# Editing an antibody Fv against a HigA2-like helix-turn-helix domain

The starting design was an antibody Fv set against the helices of a HigA2-like helix-turn-helix domain-containing protein from Comamonadaceae.

Target: MAASSPTVHERARKTQMTILRALQEPGRQVALATSMGISESTVSRLKNDQLEQFSELLAHLGLKVVNQEMQCFPPDQIQALLTLSKVHLASIERPDQLVWE

Starting Fv: VH: DVQLQESGPSLVKPSQTLSLTCSVTGDSITSALWSWIRKFPGNRLEYMGYVLLGGRIYYNPSLKSRISITRDTSKNQYYLDLNSVTTEDTATYYCANNLYGYWGQGTLVTVSA VL: DIVLTQSPATLSVTPGNSVSLSCRASQSVDNELHWYQQKSHESPRLLIKYATTLESGIPSRFRGRGRGTRFRLSINSVETEDFGMYFCQQDDRDPLTFGGGTKLEIK

A model of the two together, with the target as the first chain:
């Protein structure tokens, strides 16, 4: 049988950890407070008082947090890209076809 | 500069309860995810359980009927109780902050008659 | 439970040479795989988080790679202070689990 899906608790834990680890970076809480127009103590209260419940909310809604730079592709699109890549590689017959840049 | 220190007895008799304290300095225990981990002879590591920021606790199912983790936020301490120990519970016990990867120095607990 | 299998169990190396340690998960843990170092009589120290991200204060000779079920830790030009135990650890699924470890020792 395929591996089971993560539970709501596991997803909530991972969301919480992702956000907390992002906040650990030096200067990140100060920068966040500045960009949001709030105090650092307010950022700390959001973290300490609300983050766990909000992470639970997202997990129950079937949502997750990813970095803004990441792209999410449907599995069918990934499979299509892999198939096209295989066809392209199979058509390579000369070394100069591999020149990048 | 977060520091963790485990304390408790180094020798426990079989069938008794193993009780340990983790004292945390340099950060609030409500600002991080905290766990108890043990290392058996032979270098095998086992997560025993963890506590989320809001106090929600997860116990490893292998220990669920025997383990209790509690905290006292006013003392900035976590506690581990492991009931009905056997010689197979002999290990070095660590408390750890999973966010920063900080572990205490560990305390060896030997279970023997 | 997710089983993490580390290989080799022991790796002997002369300082200055490079090594690569393997960790295989019994099922995908995405990038939720972390590496710890433990020297004799010391507590474990986090080296790499999320498979590839070097922890602050860790020398750049350490490098992590992998996603899914196959992960590697590389040490370029091993130094004498690098000898000890290395553990991979996953936090994708409960219970959280560790690998059995790889001992890095002087040849």
């Amino acid at each position: 049988m395929a591996a089971s899906s993560p539970t709501v608790h596991e997803r909530a834990r991972k969301t919480q950890m992702t956000i907390l680890r992002a906040l650990q970076e030096p200067g990140r809480q100060v920068a966040l407070a500045t960009s949001m127009g709030i105090s650092e103590s307010t950022v700390s209260r959001l973290k300490n008082d609300q983050l766990e419940q909000f992470s639970e909310l997202l997990a129950h809604l079937g949502l997750k947090v990813v970095n803004q730079e990441m792209q999410c592709f449907p599995p069918d699109q990934i499979q299509a890209l892999l198939t096209l890549s295989k066809v392209h590689l199979a058509s390579i017959e000369r070394p100069d076809q591999l020149v990048w840049e | 500069d977060v520091q963790l220190q485990e304390s408790g007895p180094s020798l426990v008799k079989p069938s008794q309860t193993l009780s340990l304290t983790c004292s945390v300095t340099g950060d609030s225990i409500t600002s991080a995810l905290w766990s108890w981990i043990r290392k058996f002879p032979g270098n095998r590591l086992e997560y025993m359980g963890y506590v989320l920021l809001g106090g929600r606790i997860y116990y490893n199912p292998s220990l669920k009927s025997r383990i209790s983790i509690t905290r006292d936020t006013s003392k900035n301490q976590y506690y581990l109780d492991l009931n009905s120990v056997t010689t197979e519970d002999t290990a070095t016990y660590y408390c750890a902050n999973n966010l920063y990867g900080y572990w205490g120095q560990g305390t060896l607990v030997t279970v023997s008659a | 439970d997710i089983v993490l299998t580390q290989s080799p169990a022991t790796l002997s190396v002369t300082p200055g040479n490079s090594v690569s340690l393997s960790c295989r998960a019994s099922q995908s843990v995405d990038n939720e795989l972390h590496w710890y170092q433990q020297k004799s009589h010391e507590s474990p120290r986090l080296l790499i988080k999320y498979a590839t991200t070097l922890e602050s204060g860790i020398p750049s000779r350490f490098r992590g790679r992998g996603r899914g079920t196959r992960f590697r830790l590389s040490i370029n030009s091993v130094e004498t202070e690098d000898f000890g135990m290395y553990f991979c650890q996953q936090d994708d699924r409960d219970p959280l689990t560790f690998g059995g470890g790889t001992k890095l020792e002087i040849k």

All structures and binding outcomes here were computed by a prediction model, and none was measured in a lab. Binder residues are marked HC (heavy chain) or LC (light chain), and residues outside a mutant's named edits belong to the target unless so marked. Numbering runs sequentially along each chain.

LC CDR3 lay against the charged E10, R13 and K14, while HC CDR3 covered M17, L20, R21 and Q24. HC CDR2 reached from H9 and R13 across to E52 and E56.

## HC L99->Y and LC Y50->L

HC L99 packed against M17, L20, R21 and Q24, and LC Y50 hydrogen-bonded to R21. Predicted affinity held steady. HC Y99 kept only M17 and R21, while LC L50 touched R21 without a hydrogen bond, suggesting that the lost contacts were dispensable.

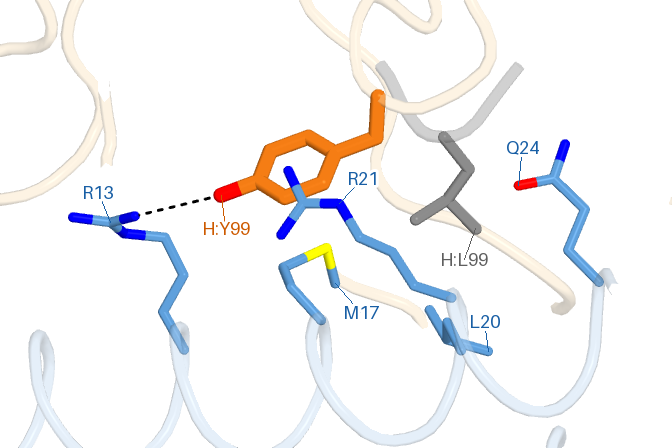
HC L99->Y beside R13, M17, L20, R21 and Q24, with the old side chain gray, the new one orange and target residues blue. These views use one predicted model apiece and draw its polar contacts as dashes; the description keeps to bonds found in a majority of the models.

## HC L33->V and LC D91->N

HC L33 rested on R13 and M17. LC D91 formed a salt bridge with R21 and a backbone hydrogen bond with R13. The mutant ranked level with the current lead. HC V33 retained M17, and LC N91 kept the backbone bond alone, so the salt bridge apparently mattered little.

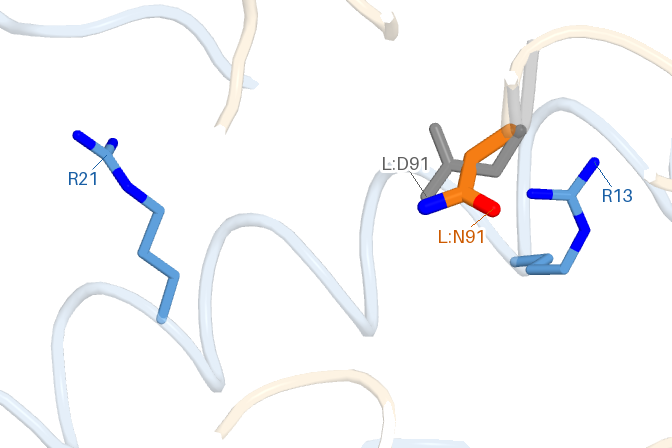
LC D91->N with R13 and R21.

## HC Y50->G and HC L52->N

HC Y50 hydrogen-bonded to H9 and R13, and HC L52 leaned on E52. This mutant was far less likely to bind, by the model, which could not place it reliably. Removing the ring and making its neighbor polar probably stripped away a supporting surface.

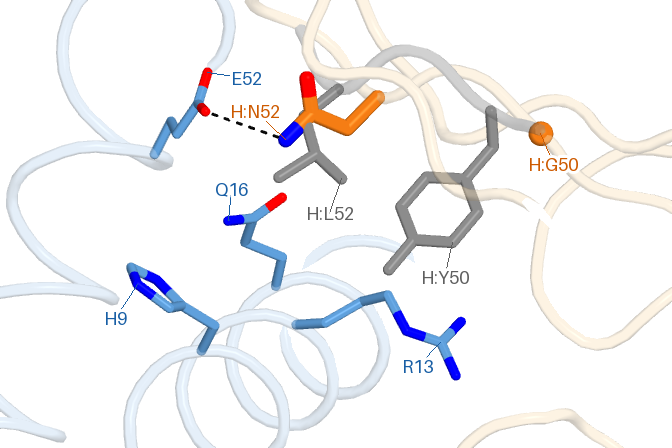
HC Y50->G and L52->N near H9, R13, Q16 and E52.

## LC D30->G and LC E32->D

LC D30 had no lasting target contact, while LC E32 lay against K14. The ranking hardly moved. LC G30 stayed clear, and LC D32 gained a salt bridge with K14, perhaps worth little because water competes for exposed charges.

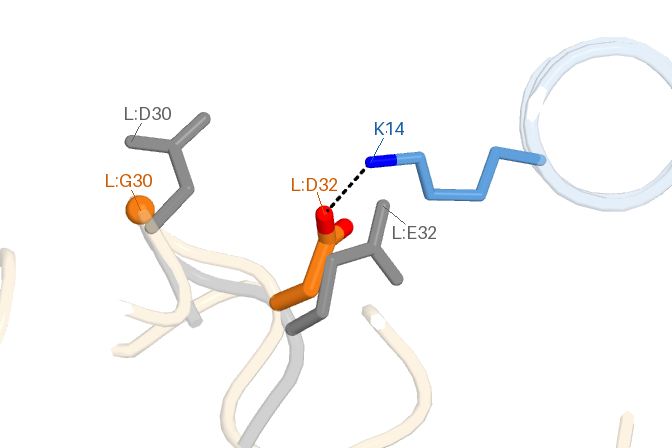
LC D30->G and E32->D near K14.

## LC Q27->T and LC D94->Q

LC Q27 only grazed A3. LC D94 made a salt bridge with R13 and a backbone hydrogen bond with E10, despite sitting near E10's like charge. Predicted affinity fell sharply, and no dependable pose emerged. Losing the charge that paired with R13 was the likelier cause.

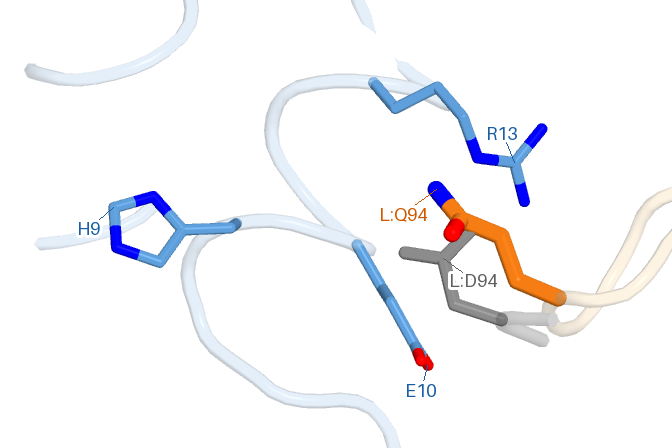
LC D94->Q beside H9, E10 and R13.

## HC N98->M and LC L96->F

HC N98 made a backbone hydrogen bond with R21, and LC L96 just brushed R13. The mutant was predicted to bind more tightly and became the current lead.

LC F96 packed on R13, whereas HC M98 found no stable contact. HC L53, HC R56 and LC D92 gained backbone hydrogen bonds, and the LC D91 salt bridge disappeared. An aromatic face suits arginine and may explain the gain, though neither edit was tested alone.

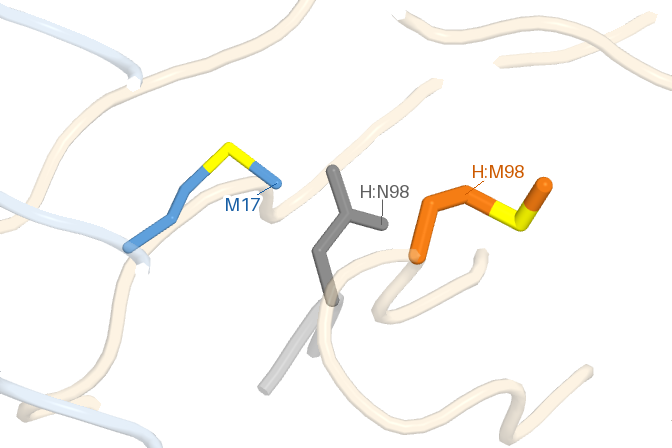
HC N98->M near M17.

## HC L52->S and LC D94->S

In the current lead, HC L52 packed on R13, and LC D94 still paired with its charge. The result ranked far worse. HC S52 hydrogen-bonded to E52, but the LC salt bridge to R13 vanished, as did HC Y50's hydrogen bonds. R13 had seemingly lost support from both chains.

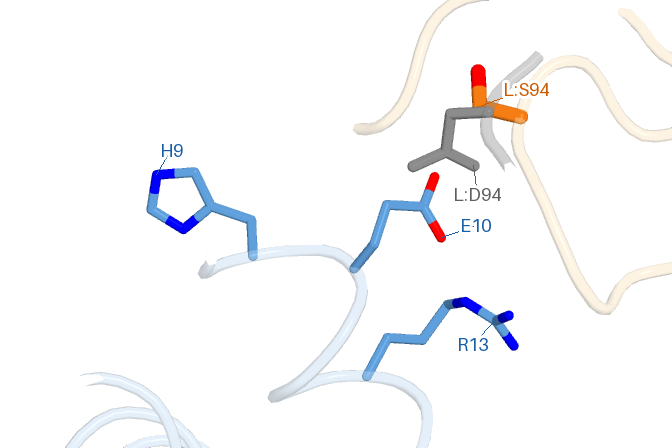
LC D94->S with H9, E10 and R13.

## HC A32->S and HC R56->K

HC A32 lightly touched Q16 and L20. HC R56 packed on H9, bonded to E52 through the backbone and formed a salt bridge with E56. Together the edits gave a poorer predicted binder. HC S32 only skimmed L20, and HC K56 kept the salt bridge but lost its H9 contact and backbone bond. HC L53's bond to Q16 also went, hinting that the loop had shifted.

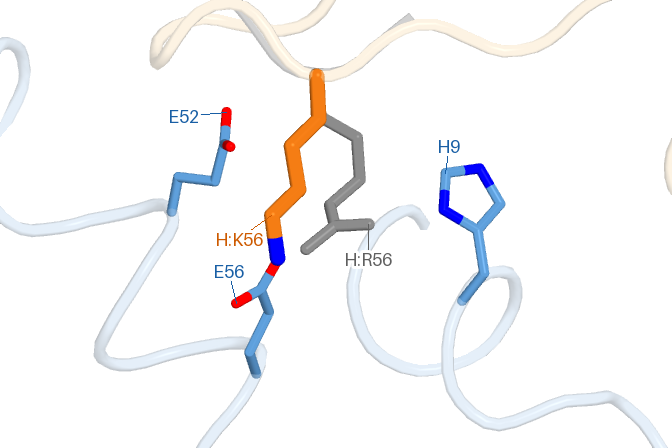
HC R56->K among H9, E52 and E56.

## HC L33->V and HC L53->I

HC L33 touched M17. HC L53 packed against L20, K47, N48 and L51, with backbone hydrogen bonds to Q16 and E52. Predicted affinity rose, and both edits were carried forward.

HC V33 kept M17, while HC I53 traded L51 for packing on Q16. HC M98 now reached M17 as well. Since valine had brought no gain in an earlier pairing, isoleucine's branched shape may have been the more useful change.

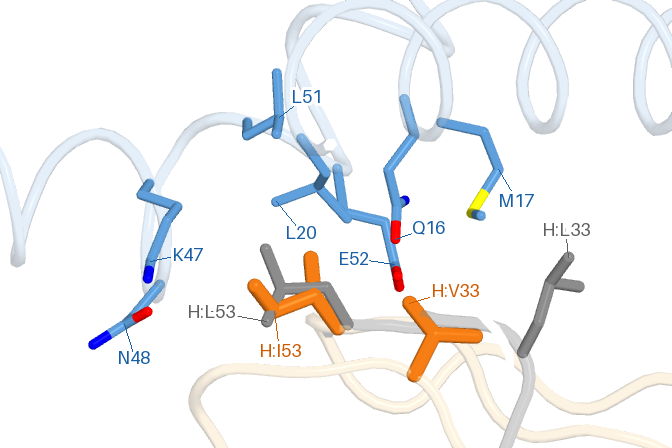
HC L33->V and L53->I amid Q16, M17, L20, K47, N48, L51 and E52.

## HC S31->H and HC G54->Y

HC S31 sat at the fringe of K47 and N48, and HC G54 made a backbone hydrogen bond with E52. The model expected much weaker binding. HC H31 stayed marginal, while HC Y54 packed on N48, D49 and E52. However, HC L52 lost R13 and Q16, and HC I53 lost its Q16 bond, as though the ring had displaced the loop.

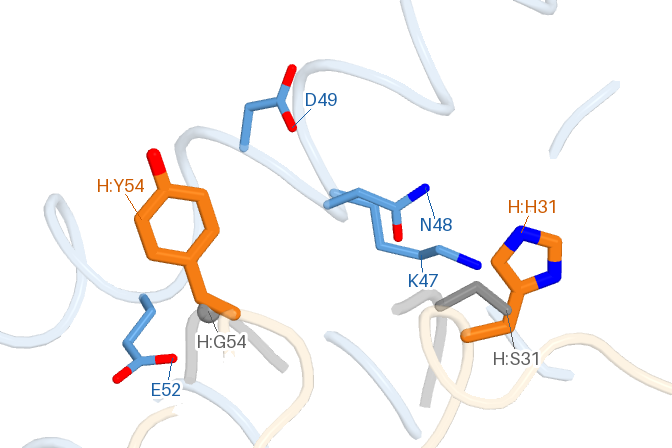
HC S31->H and G54->Y by K47, N48, D49 and E52.

## HC R56->S and HC I57->T

HC R56 contacted H9, E52 and E56, while HC I57 had no regular partner. Predicted affinity was essentially unchanged. HC S56 kept just the E52 backbone bond, and HC T57 grazed H9. That bond, which lysine had lost, may have mattered more than the charge.

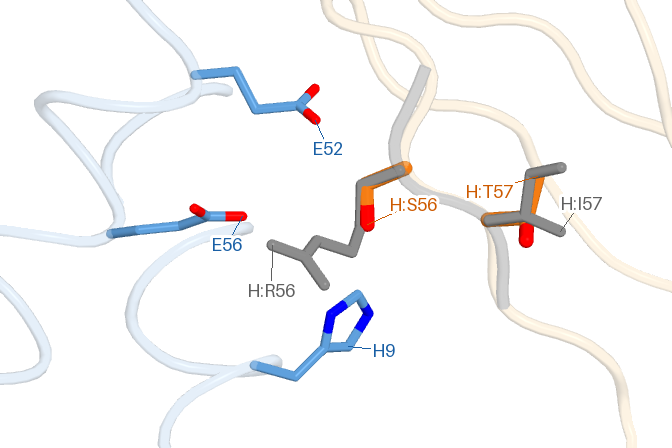
HC R56->S and I57->T near H9, E52 and E56.

## HC S31->V and HC L52->Y

HC S31 brushed K47 and N48, and HC L52 packed on R13 and Q16. A much poorer predicted binder resulted. HC V31 remained peripheral. HC Y52 engaged H9 and R13, but HC Y50 lost its hold on both, so the new ring probably crowded out the old.

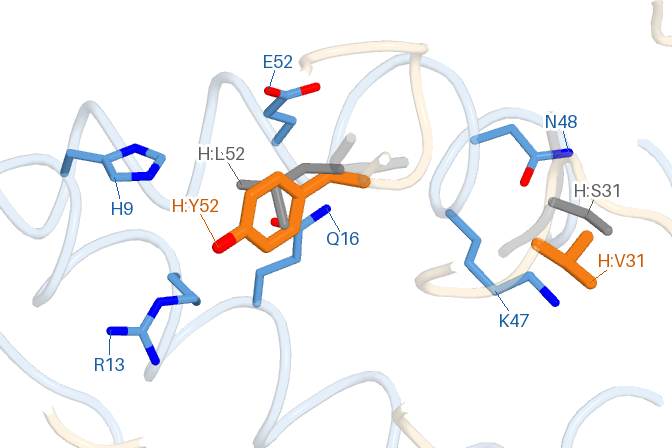
HC S31->V and L52->Y with H9, R13, Q16, K47, N48 and E52.

## HC Y100->L and LC R93->P

HC Y100 rested on Q24. LC R93 hydrogen-bonded to S4 and S5 and formed a salt bridge with E10. The mutant ranked far worse, with no trustworthy pose. Proline cannot make those side-chain bonds and restricts the backbone, making it the stronger suspect.

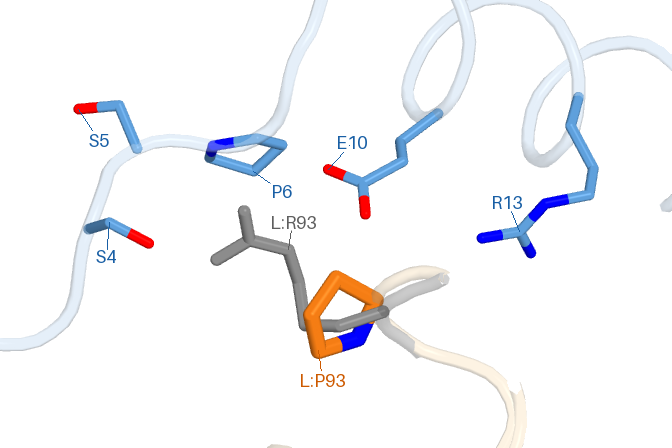
LC R93->P laid onto the earlier design's pose, with S4, S5, P6, E10 and R13.

## HC G54->R and LC F96->W

HC G54 bonded to E52 through the backbone, and LC F96 lay on R13. Predicted affinity dropped steeply. LC W96 still met R13, and HC R54 added a hydrogen bond to D49's backbone. Yet HC L52 and HC I53 lost the same contacts as with HC Y54, again suggesting too little room for a bulky residue.

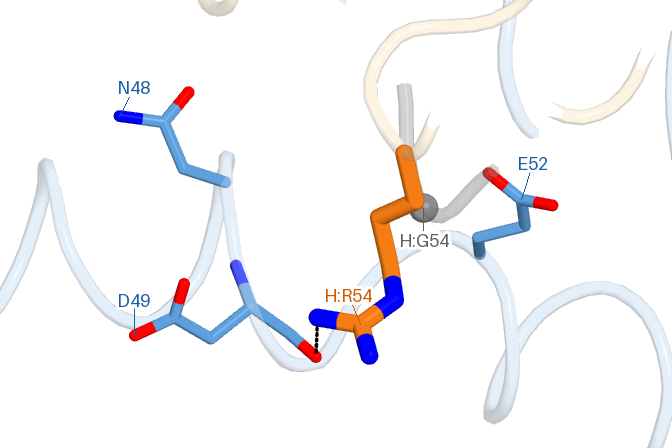
HC G54->R beside N48, D49 and E52.

## HC I29->V and HC A32->S

Neither HC I29 nor HC A32 touched the target consistently in the current lead. This mutant ranked better and took its place. The new residues made no steady contact either, but HC S31 gained a hydrogen bond to N48. A subtle reshaping of HC CDR1 could account for that, though the contacts leave the mechanism open.

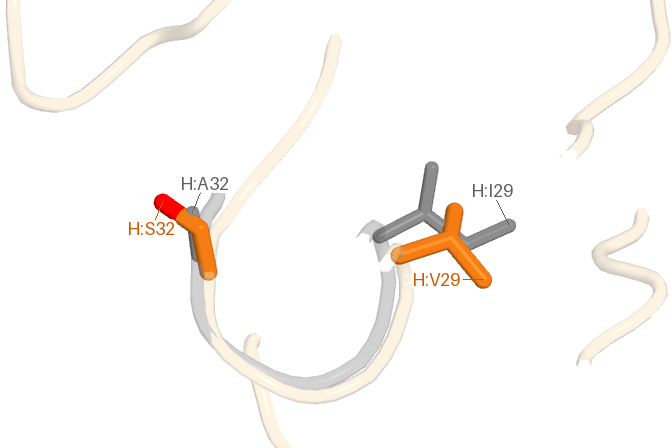
HC I29->V and A32->S, with no target residue close enough to draw.

## HC Y50->L and HC Y58->D

HC Y50 hydrogen-bonded to H9 and R13, and HC Y58 packed on H9. The mutant was predicted to bind more weakly. HC L50 still packed on R13 but lacked the hydrogen bonds, and HC D58's new bond to H9 apparently failed to compensate. HC V33 and HC M98 also lost M17.

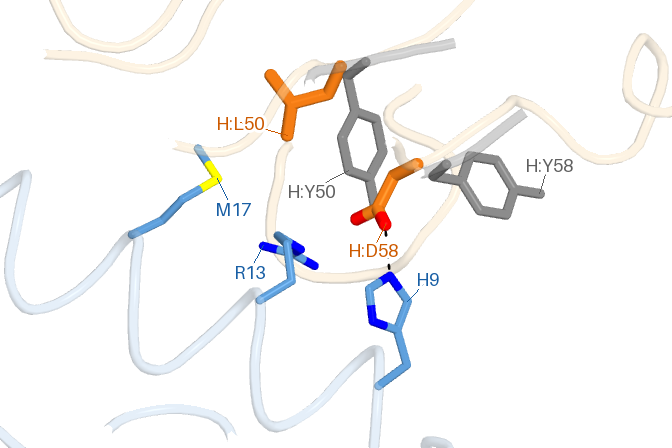
HC Y50->L and Y58->D near H9, R13 and M17.

## HC R56->S and LC E55->Q

HC R56 still bridged to E56 and touched H9 and E52, while LC E55 had no lasting contact. The mutant ranked about the same, leaving the current lead in place. LC Q55 stayed clear, and HC S56 preserved the E52 backbone bond, again implying that the salt bridge was optional.

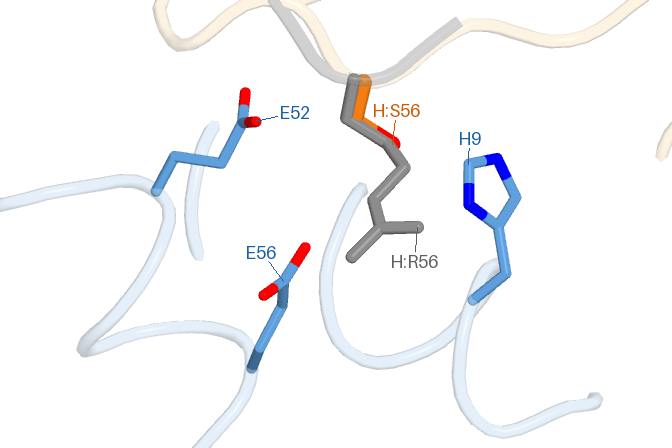
HC R56->S with H9, E52 and E56.

## What this target wants from a binder

The best design carried HC I29->V, A32->S, L33->V, L53->I and N98->M, plus LC L96->F. It ranked far better than the start, with a confidently predicted interface.

Final Fv: VH: DVQLQESGPSLVKPSQTLSLTCSVTGDSVTSSVWSWIRKFPGNRLEYMGYVLIGGRIYYNPSLKSRISITRDTSKNQYYLDLNSVTTEDTATYYCANMLYGYWGQGTLVTVSA VL: DIVLTQSPATLSVTPGNSVSLSCRASQSVDNELHWYQQKSHESPRLLIKYATTLESGIPSRFRGRGRGTRFRLSINSVETEDFGMYFCQQDDRDPFTFGGGTKLEIK

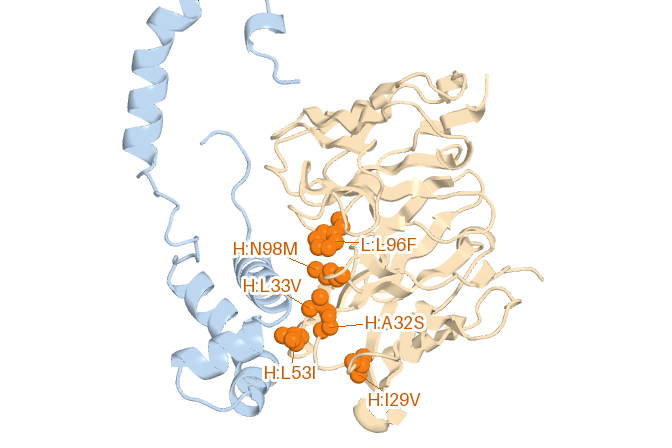
The final complex, with the target pale blue, the binder pale orange and side chains that differ from the start as orange spheres.

Because edits came in pairs, each position's role is an inference. The predictions favor surrounding R13 with an acid at LC 94, phenylalanine at LC 96, a hydrogen-bonding tyrosine at HC 50 and a mid-sized hydrophobic residue at HC 52. Nearby, they favor arginine at LC 93 to hold S4, S5 and E10.

Around Q16, M17 and L20, the model preferred nonpolar side chains: HC V33, I53 and M98. HC S31 supplied a hydrogen bond to N48, and glycine at HC 54 appeared to keep CDR2 seated against E52.

The predictions discourage bulk at HC 54, tyrosine or small polar residues at HC 52, neutralizing LC D94 and proline at LC 93. Salt bridges to R21 and E56 looked expendable, and new contacts did not pay when they came at the expense of the grip on R13.